Designing a nanobody against a Rhodococcus anti-sigma factor

The target is an anti-sigma factor from Rhodococcus, possibly a single domain of it: MPSAPEPEPGGAGIPTTLSVPALHAQLPVVRMLTEMVAMHSGCTLDQVSDLKLAVDQICTLLIDAAAPASEITCRFHGGREVFDIEVTATTVRPWRPAPDSLDWRIVELLADTVSASETPSPNGETAESTVKLSIGMPA

The starting binder is a nanobody, numbered sequentially along its chain: QVQLQESGGGLVQAGGSLRLSCAASGNIDSFALMGWYRQAPGKEREFVAAISSSGRTIYADSVKGRFTISRDNAKNTVYLQMNSLKPEDTAVYYCASIGDNYWGQGTQVTVSS

Predicted starting complex, target first:
Amino acid sequence: MPSAPEPEPGGAGIPTTLSVPALHAQLPVVRMLTEMVAMHSGCTLDQVSDLKLAVDQICTLLIDAAAPASEITCRFHGGREVFDIEVTATTVRPWRPAPDSLDWRIVELLADTVSASETPSPNGETAESTVKLSIGMPA
Amino acid sequence: QVQLQESGGGLVQAGGSLRLSCAASGNIDSFALMGWYRQAPGKEREFVAAISSSGRTIYADSVKGRFTISRDNAKNTVYLQMNSLKPEDTAVYYCASIGDNYWGQGTQVTVSS
Repeated sequence: MPSAPEPEPGGAGIPTTLSVPALHAQLPVVRMLTEMVAMHSGCTLDQVSDLKLAVDQICTLLIDAAAPASEITCRFHGGREVFDIEVTATTVRPWRPAPDSLDWRIVELLADTVSASETPSPNGETAESTVKLSIGMPA
Repeated sequence: QVQLQESGGGLVQAGGSLRLSCAASGNIDSFALMGWYRQAPGKEREFVAAISSSGRTIYADSVKGRFTISRDNAKNTVYLQMNSLKPEDTAVYYCASIGDNYWGQGTQVTVSS
């Protein structure tokens, strides 16, 4: 059985998780935590600015598709070379971004990698929809 | 309060070049994603290009390879270098803070054949 992950110098490798109701009114809390975690993980101020907008846009897209009374969950993970964010929501149907939409192209602009995936519920009425993004941190 | 001021528009012959500038002032947090849109007479406003605070860029397919967006964060200024201009590029060009939906007043670009 592997031991717990060892922390890296500077606090990297310890994920931070935030869950809030899937409501637009919760976006300021998400933005503030994104800023705090990204700065603590060593992202530049310009990277923090990009990440805050990326998370805001991703959350907006997922909240617009979210099932009633559901939550949106953000996981933040700072590694030595990469900072990752994963946003997950329960959506009223399998949700995927329209790949040529401006909204999605903006999300892709704000990070080094972005991907979306979904896992439909057994009855097909909802899905767990996830957007992952990452950026490379300065050496 | 954010203010965006475009400049650099004008009349140019097809195949020519123009450089648009957008000076931004106000709340600096509003300038994370800056870009350009354009609107030709009788058409909807369309996306042209955007640049993030860290310098990442995206372009509409119709302008890729001809237009270059850049920014100077110290001056809070965004530029659009437009090369190989075509009559189809004729439009009012608007600077925008895309995340916050702030818009400039627009600058006219007219490309004559």

All structures and changes in binding are computational predictions, unconfirmed by measurement.

Q: Would L33->Y, in the binder's CDR1, likely compromise its hold on the target?

A: Yes, the predicted hold is far weaker. L33 rests against the target's L53 and I106, and with tyrosine there is no reliable model of the complex. The larger ring and its hydroxyl may not fit this hydrophobic patch. The starting sequence remains the best design so far.

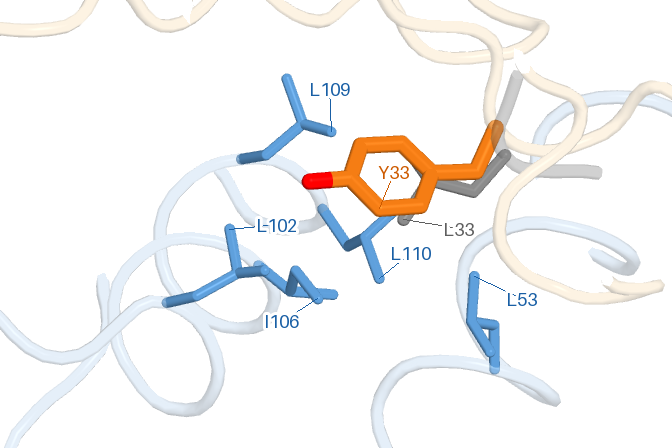
L33->Y beside the target's L53, L102, I106, L109 and L110, with the old side chain gray, the new one orange and target residues blue. In every panel, a dashed line is a polar contact in that particular model; a bond that most other predictions lack is treated as absent in the text.

Q: Is Y59->I, in CDR2, predicted to be a gain-of-affinity mutation?

A: No, predicted affinity is about the same. Y59 hydrogen-bonds through its backbone to the target's R105, whereas isoleucine only grazes that residue. Neither the bond nor the ring seems essential. The mutation is not kept.

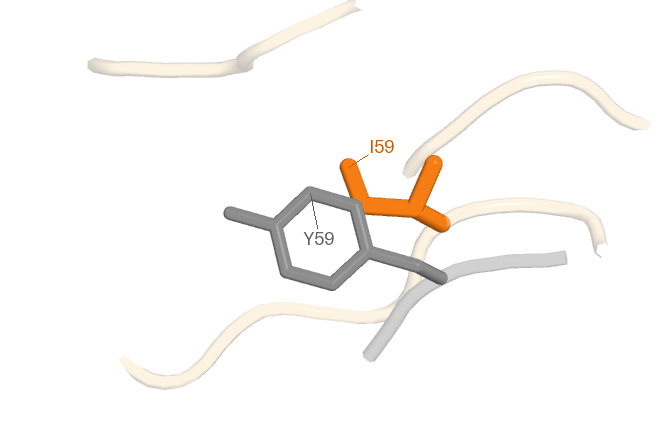
Y59->I, with no target residue near enough to be drawn.

Q: With S52->R in CDR2, would you expect a stronger or weaker binder?

A: Much weaker, by prediction. Serine hydrogen-bonds to the target's D50. Arginine could in principle pair with that acid, but no dependable binding arrangement emerges, perhaps because so long a side chain lacks room. Serine stays.

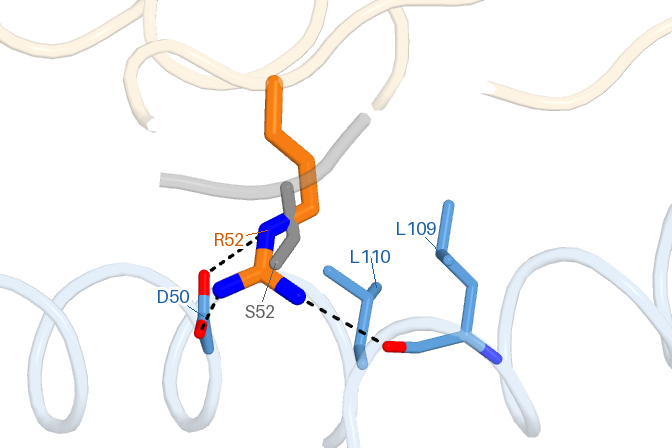
S52->R near the target's D50, L109 and L110.

Q: What's the predicted binding outcome of L33->D?

A: A large reduction. Leucine's contacts with the target's L53 and I106 give way to an uncertain placement of the binder. Burying a charge against hydrophobic residues is costly, and together with the tyrosine result this suggests the site wants a nonpolar side chain of moderate size. Leucine stays.

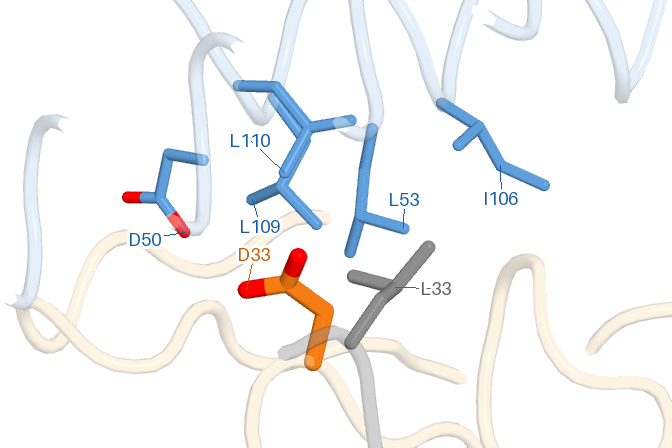
L33->D near the target's D50, L53, I106, L109 and L110.

Q: Would S53->Y + R56->F, both in CDR2, likely loosen the binder's hold?

A: Yes, probably by a lot. S53 hydrogen-bonds to the target's D46 and D50. R56 lies along the target's L109, L110 and A111, bonds to the A111 backbone and forms a salt bridge with D112. With both rings in place, the complex cannot be modelled with confidence. Trading small or positive groups for aromatics plausibly suits these acids poorly, though neither mutation can be blamed alone. Both are dropped.

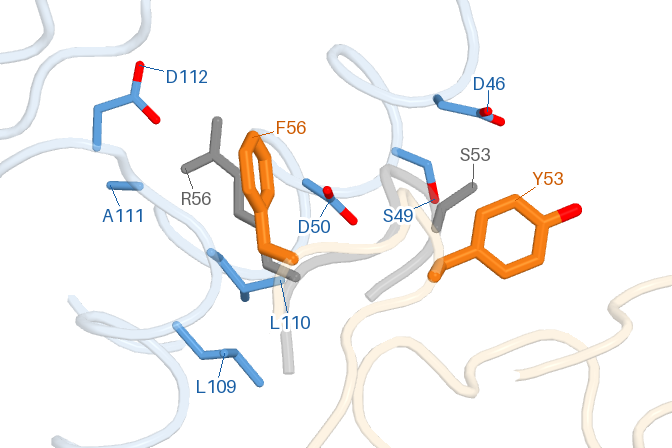
S53->Y + R56->F with the target's D46, S49, D50, L109, L110, A111 and D112.

Q: Does Y59->M raise predicted affinity?

A: No, it is essentially unchanged. Like isoleucine, methionine loses the backbone bond and only brushes the target's R105, while the binder's S52 picks up contact with the target's L109. Position 59 appears tolerant, and tyrosine is retained.

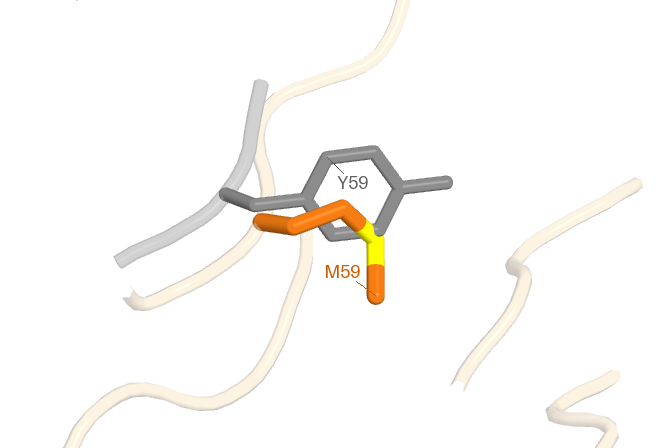
Y59->M, with no target residue within drawing range.

Q: If S54->T were made in CDR2, would the predicted binder be stronger or weaker?

A: Stronger. Threonine keeps serine's side-chain and backbone hydrogen bonds to the target's D50 and also nestles against D46 and Q47. The binder's R56 gains a salt bridge to D50 too. These gains seem to outweigh the lost hydrogen bonds from the binder's S53, R56 and Y59 to the target's D46, A111 and R105, respectively. The extra methyl probably fills space while preserving the useful hydroxyl. This becomes the best design so far.

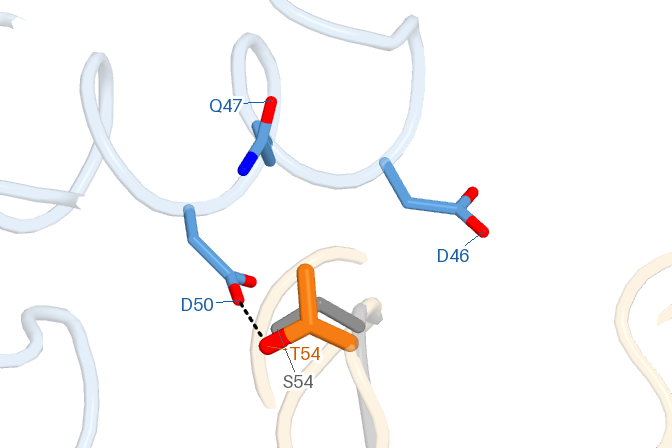
S54->T beside the target's D46, Q47 and D50.

Q: What's the computed outcome of I28->P + D29->E, in CDR1?

A: No meaningful shift. Neither isoleucine nor proline at 28 touches the target consistently. Glutamate preserves the salt bridge that D29 makes with the target's K52, but also approaches the like-charged E35 of the target. The pair is not carried forward.

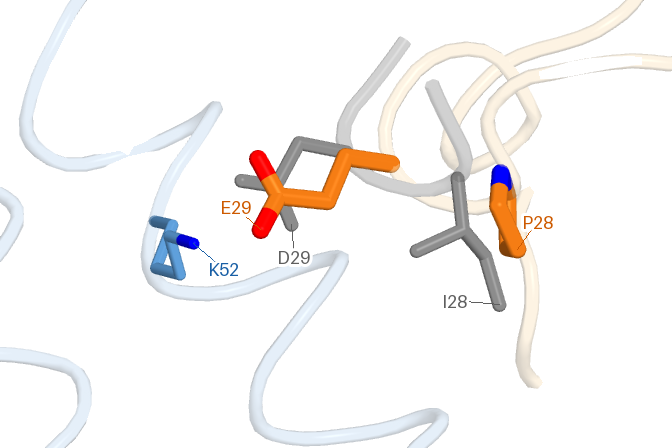
I28->P + D29->E with the target's K52.

Q: Would A32->S + I58->L, in CDR1 and CDR2, likely compromise the hold?

A: Unlikely; the hold would probably tighten. A32 sits against the target's S49 and L53, which serine only skims. Leucine at 58 covers the target's R105 and L109, as isoleucine does. Elsewhere, the binder's S53 gains a hydrogen bond to the target's D50, and Y59 recovers its backbone bond to R105, while the binder's D29 loses its salt bridge. The loops may settle more favorably, but the credit cannot be split between the mutations. Both join T54 in the best design so far.

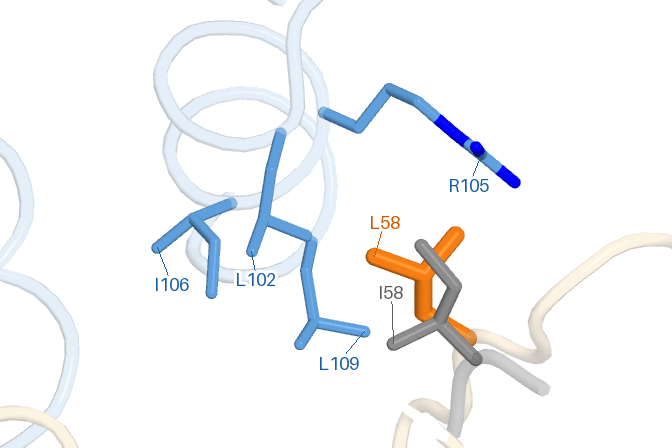
I58->L with the target's L102, R105, I106 and L109.

Q: Is S32->D + L58->K expected to bring a gain in affinity?

A: No, predicted affinity falls sharply. S32 lightly touches the target's S49 and L53, and L58 leans on R105 and L109, but the mutant has no trustworthy docked structure. Aspartate may be repelled by the target's acidic patch, and lysine by R105; either or both could be responsible. Neither is kept.

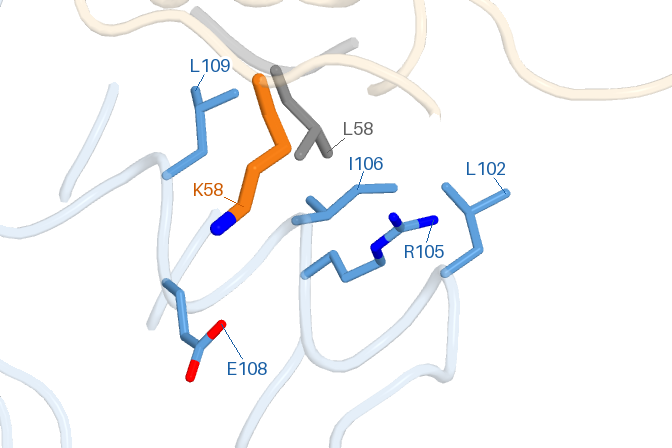
L58->K near the target's L102, R105, I106, E108 and L109.

Q: Would you expect R56->K to make a stronger or weaker binder?

A: Neither; the prediction is comparable to before. Lysine keeps the salt bridge to the target's D112 and the contact with L109. It gives up the bridge to D50 but hydrogen-bonds to the A111 backbone. A long, positive side chain of either kind seems to serve. Arginine remains.

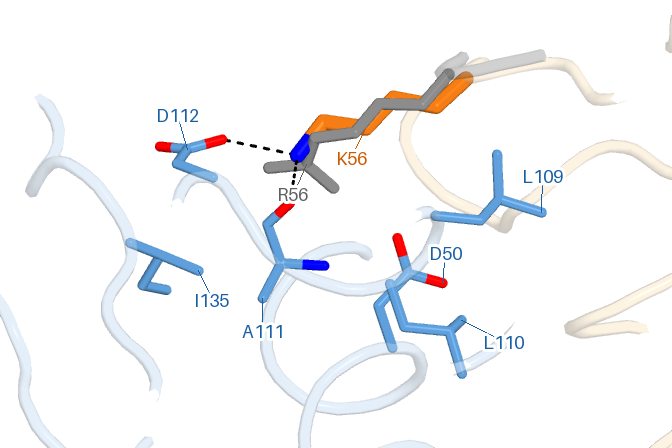
R56->K among the target's D50, L109, L110, A111, D112 and I135.

Q: What's the predicted outcome of T54->S + I98->H, the latter in CDR3?

A: A reduction. Serine still bonds to the target's D50 but no longer presses on D46 and Q47, and the binder's S53 loses a hydrogen bond to D50. Histidine, like isoleucine, hardly reaches the target's I106, though the binder's Y37 gains contact with L102. The decline fits the earlier benefit of threonine, but histidine may contribute. Both are discarded.

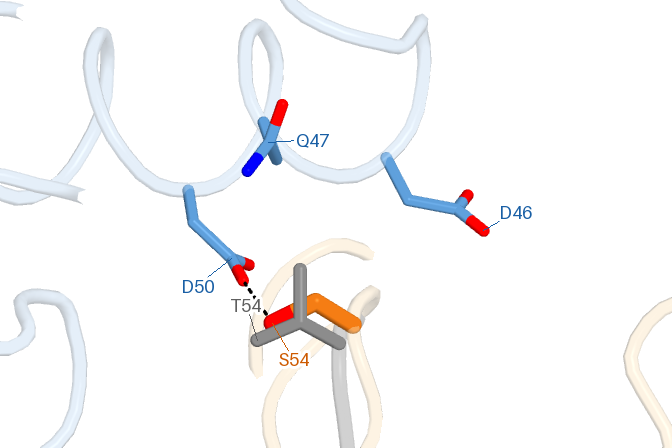
T54->S beside the target's D46, Q47 and D50.

Q: Would S52->T + I98->L likely compromise the binder's grip?

A: Yes, the modelled grip weakens. Threonine keeps the hydrogen bond to the target's D50 and adds contact with L109 and L110, while residue 98 still only grazes I106. The binder's S32 gains bonds to the target's S49 and D50. However, S53 loses a hydrogen bond to D50, R56 its salt bridge to D50, and Y59 its backbone bond to R105. The added methyl may displace CDR2, though its effect is not isolated. The pair is not adopted.

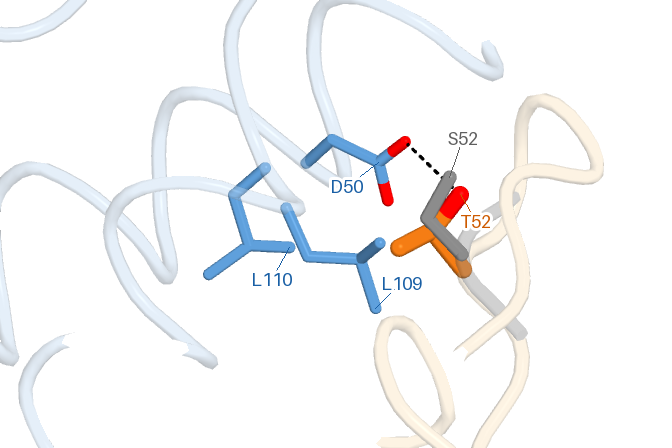
S52->T near the target's D50, L109 and L110.

Q: Does A50->V + L58->E, both in CDR2, improve computed affinity?

A: No, it lowers it greatly. Valine makes fuller contact with the target's L109 than alanine does. Glutamate forms a salt bridge with the target's R105 but gives up leucine's packing against R105 and L109. This design alone cannot separate the two effects, and neither mutation is kept.

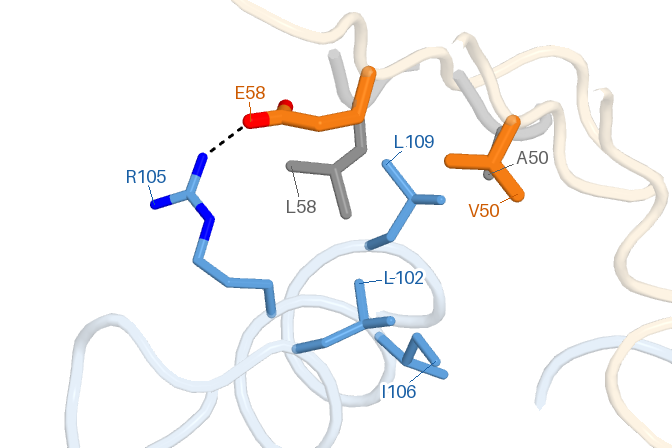
A50->V + L58->E with the target's L102, R105, I106 and L109.

Q: With L58->E alone, would you predict a stronger or weaker binder?

A: Far weaker, so valine is not needed to explain the previous drop. Glutamate bridges to the target's R105 and still touches L109, and the binder's S32 and L33 gain contacts with the target's D50 and L109, respectively. Yet the binder's F47 loses the target's L102, and Y59 loses its backbone bond. The salt bridge apparently cannot repay the cost of putting a charge on a largely hydrophobic surface. Leucine stays.

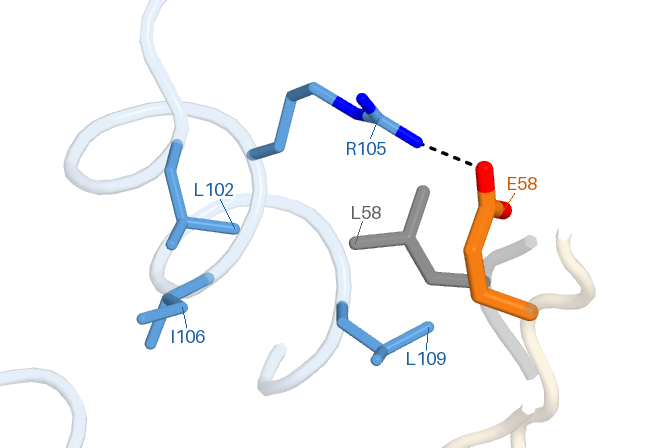
L58->E with the target's L102, R105, I106 and L109.

Q: What's the expected binding outcome of R56->Y?

A: A steep reduction. Tyrosine still touches the target's L109 and hydrogen-bonds to D112, but the salt bridges to D50 and D112 disappear, along with the A111 contact. Since lysine is tolerated, the positive charge probably matters most. Arginine stays.

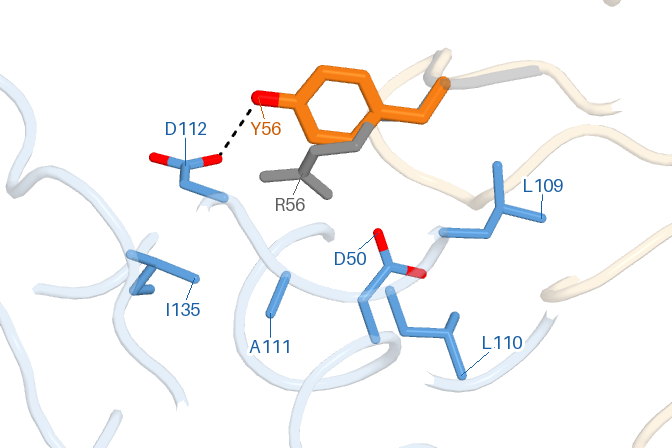
R56->Y among the target's D50, L109, L110, A111, D112 and I135.

The best design overall carries A32->S + S54->T + I58->L and is predicted to bind far better than the start, with a confidently modelled interface: QVQLQESGGGLVQAGGSLRLSCAASGNIDSFSLMGWYRQAPGKEREFVAAISSTGRTLYADSVKGRFTISRDNAKNTVYLQMNSLKPEDTAVYYCASIGDNYWGQGTQVTVSS

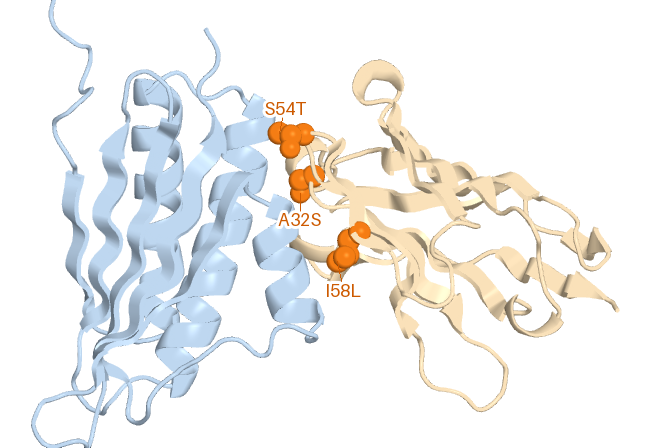
The whole final complex, with the target pale blue, the binder pale orange and the side chains that differ from the start as orange spheres.

Q: What do the predictions favor in a binder for this target?

A: They favor small hydroxyl side chains at binder positions 52 to 54, gathered around the target's D50, with threonine at 54 also reaching D46 and Q47. Position 56 wants arginine or lysine, which can lie along the target's L109 and pair with D112. The target's helical patch of L102, I106 and L109 suits nonpolar partners: the binder's F47, which was never varied, L33 and L58. Serine at 32 is favored in combination with L58, while position 59 is forgiving.

The predictions argue against tyrosine or aspartate at 33, arginine at 52, an aromatic in place of the charge at 56, and a charge at 58, even one that makes a salt bridge. The gains come from small, conservative mutations that keep the hydrogen bonding to the target's D50.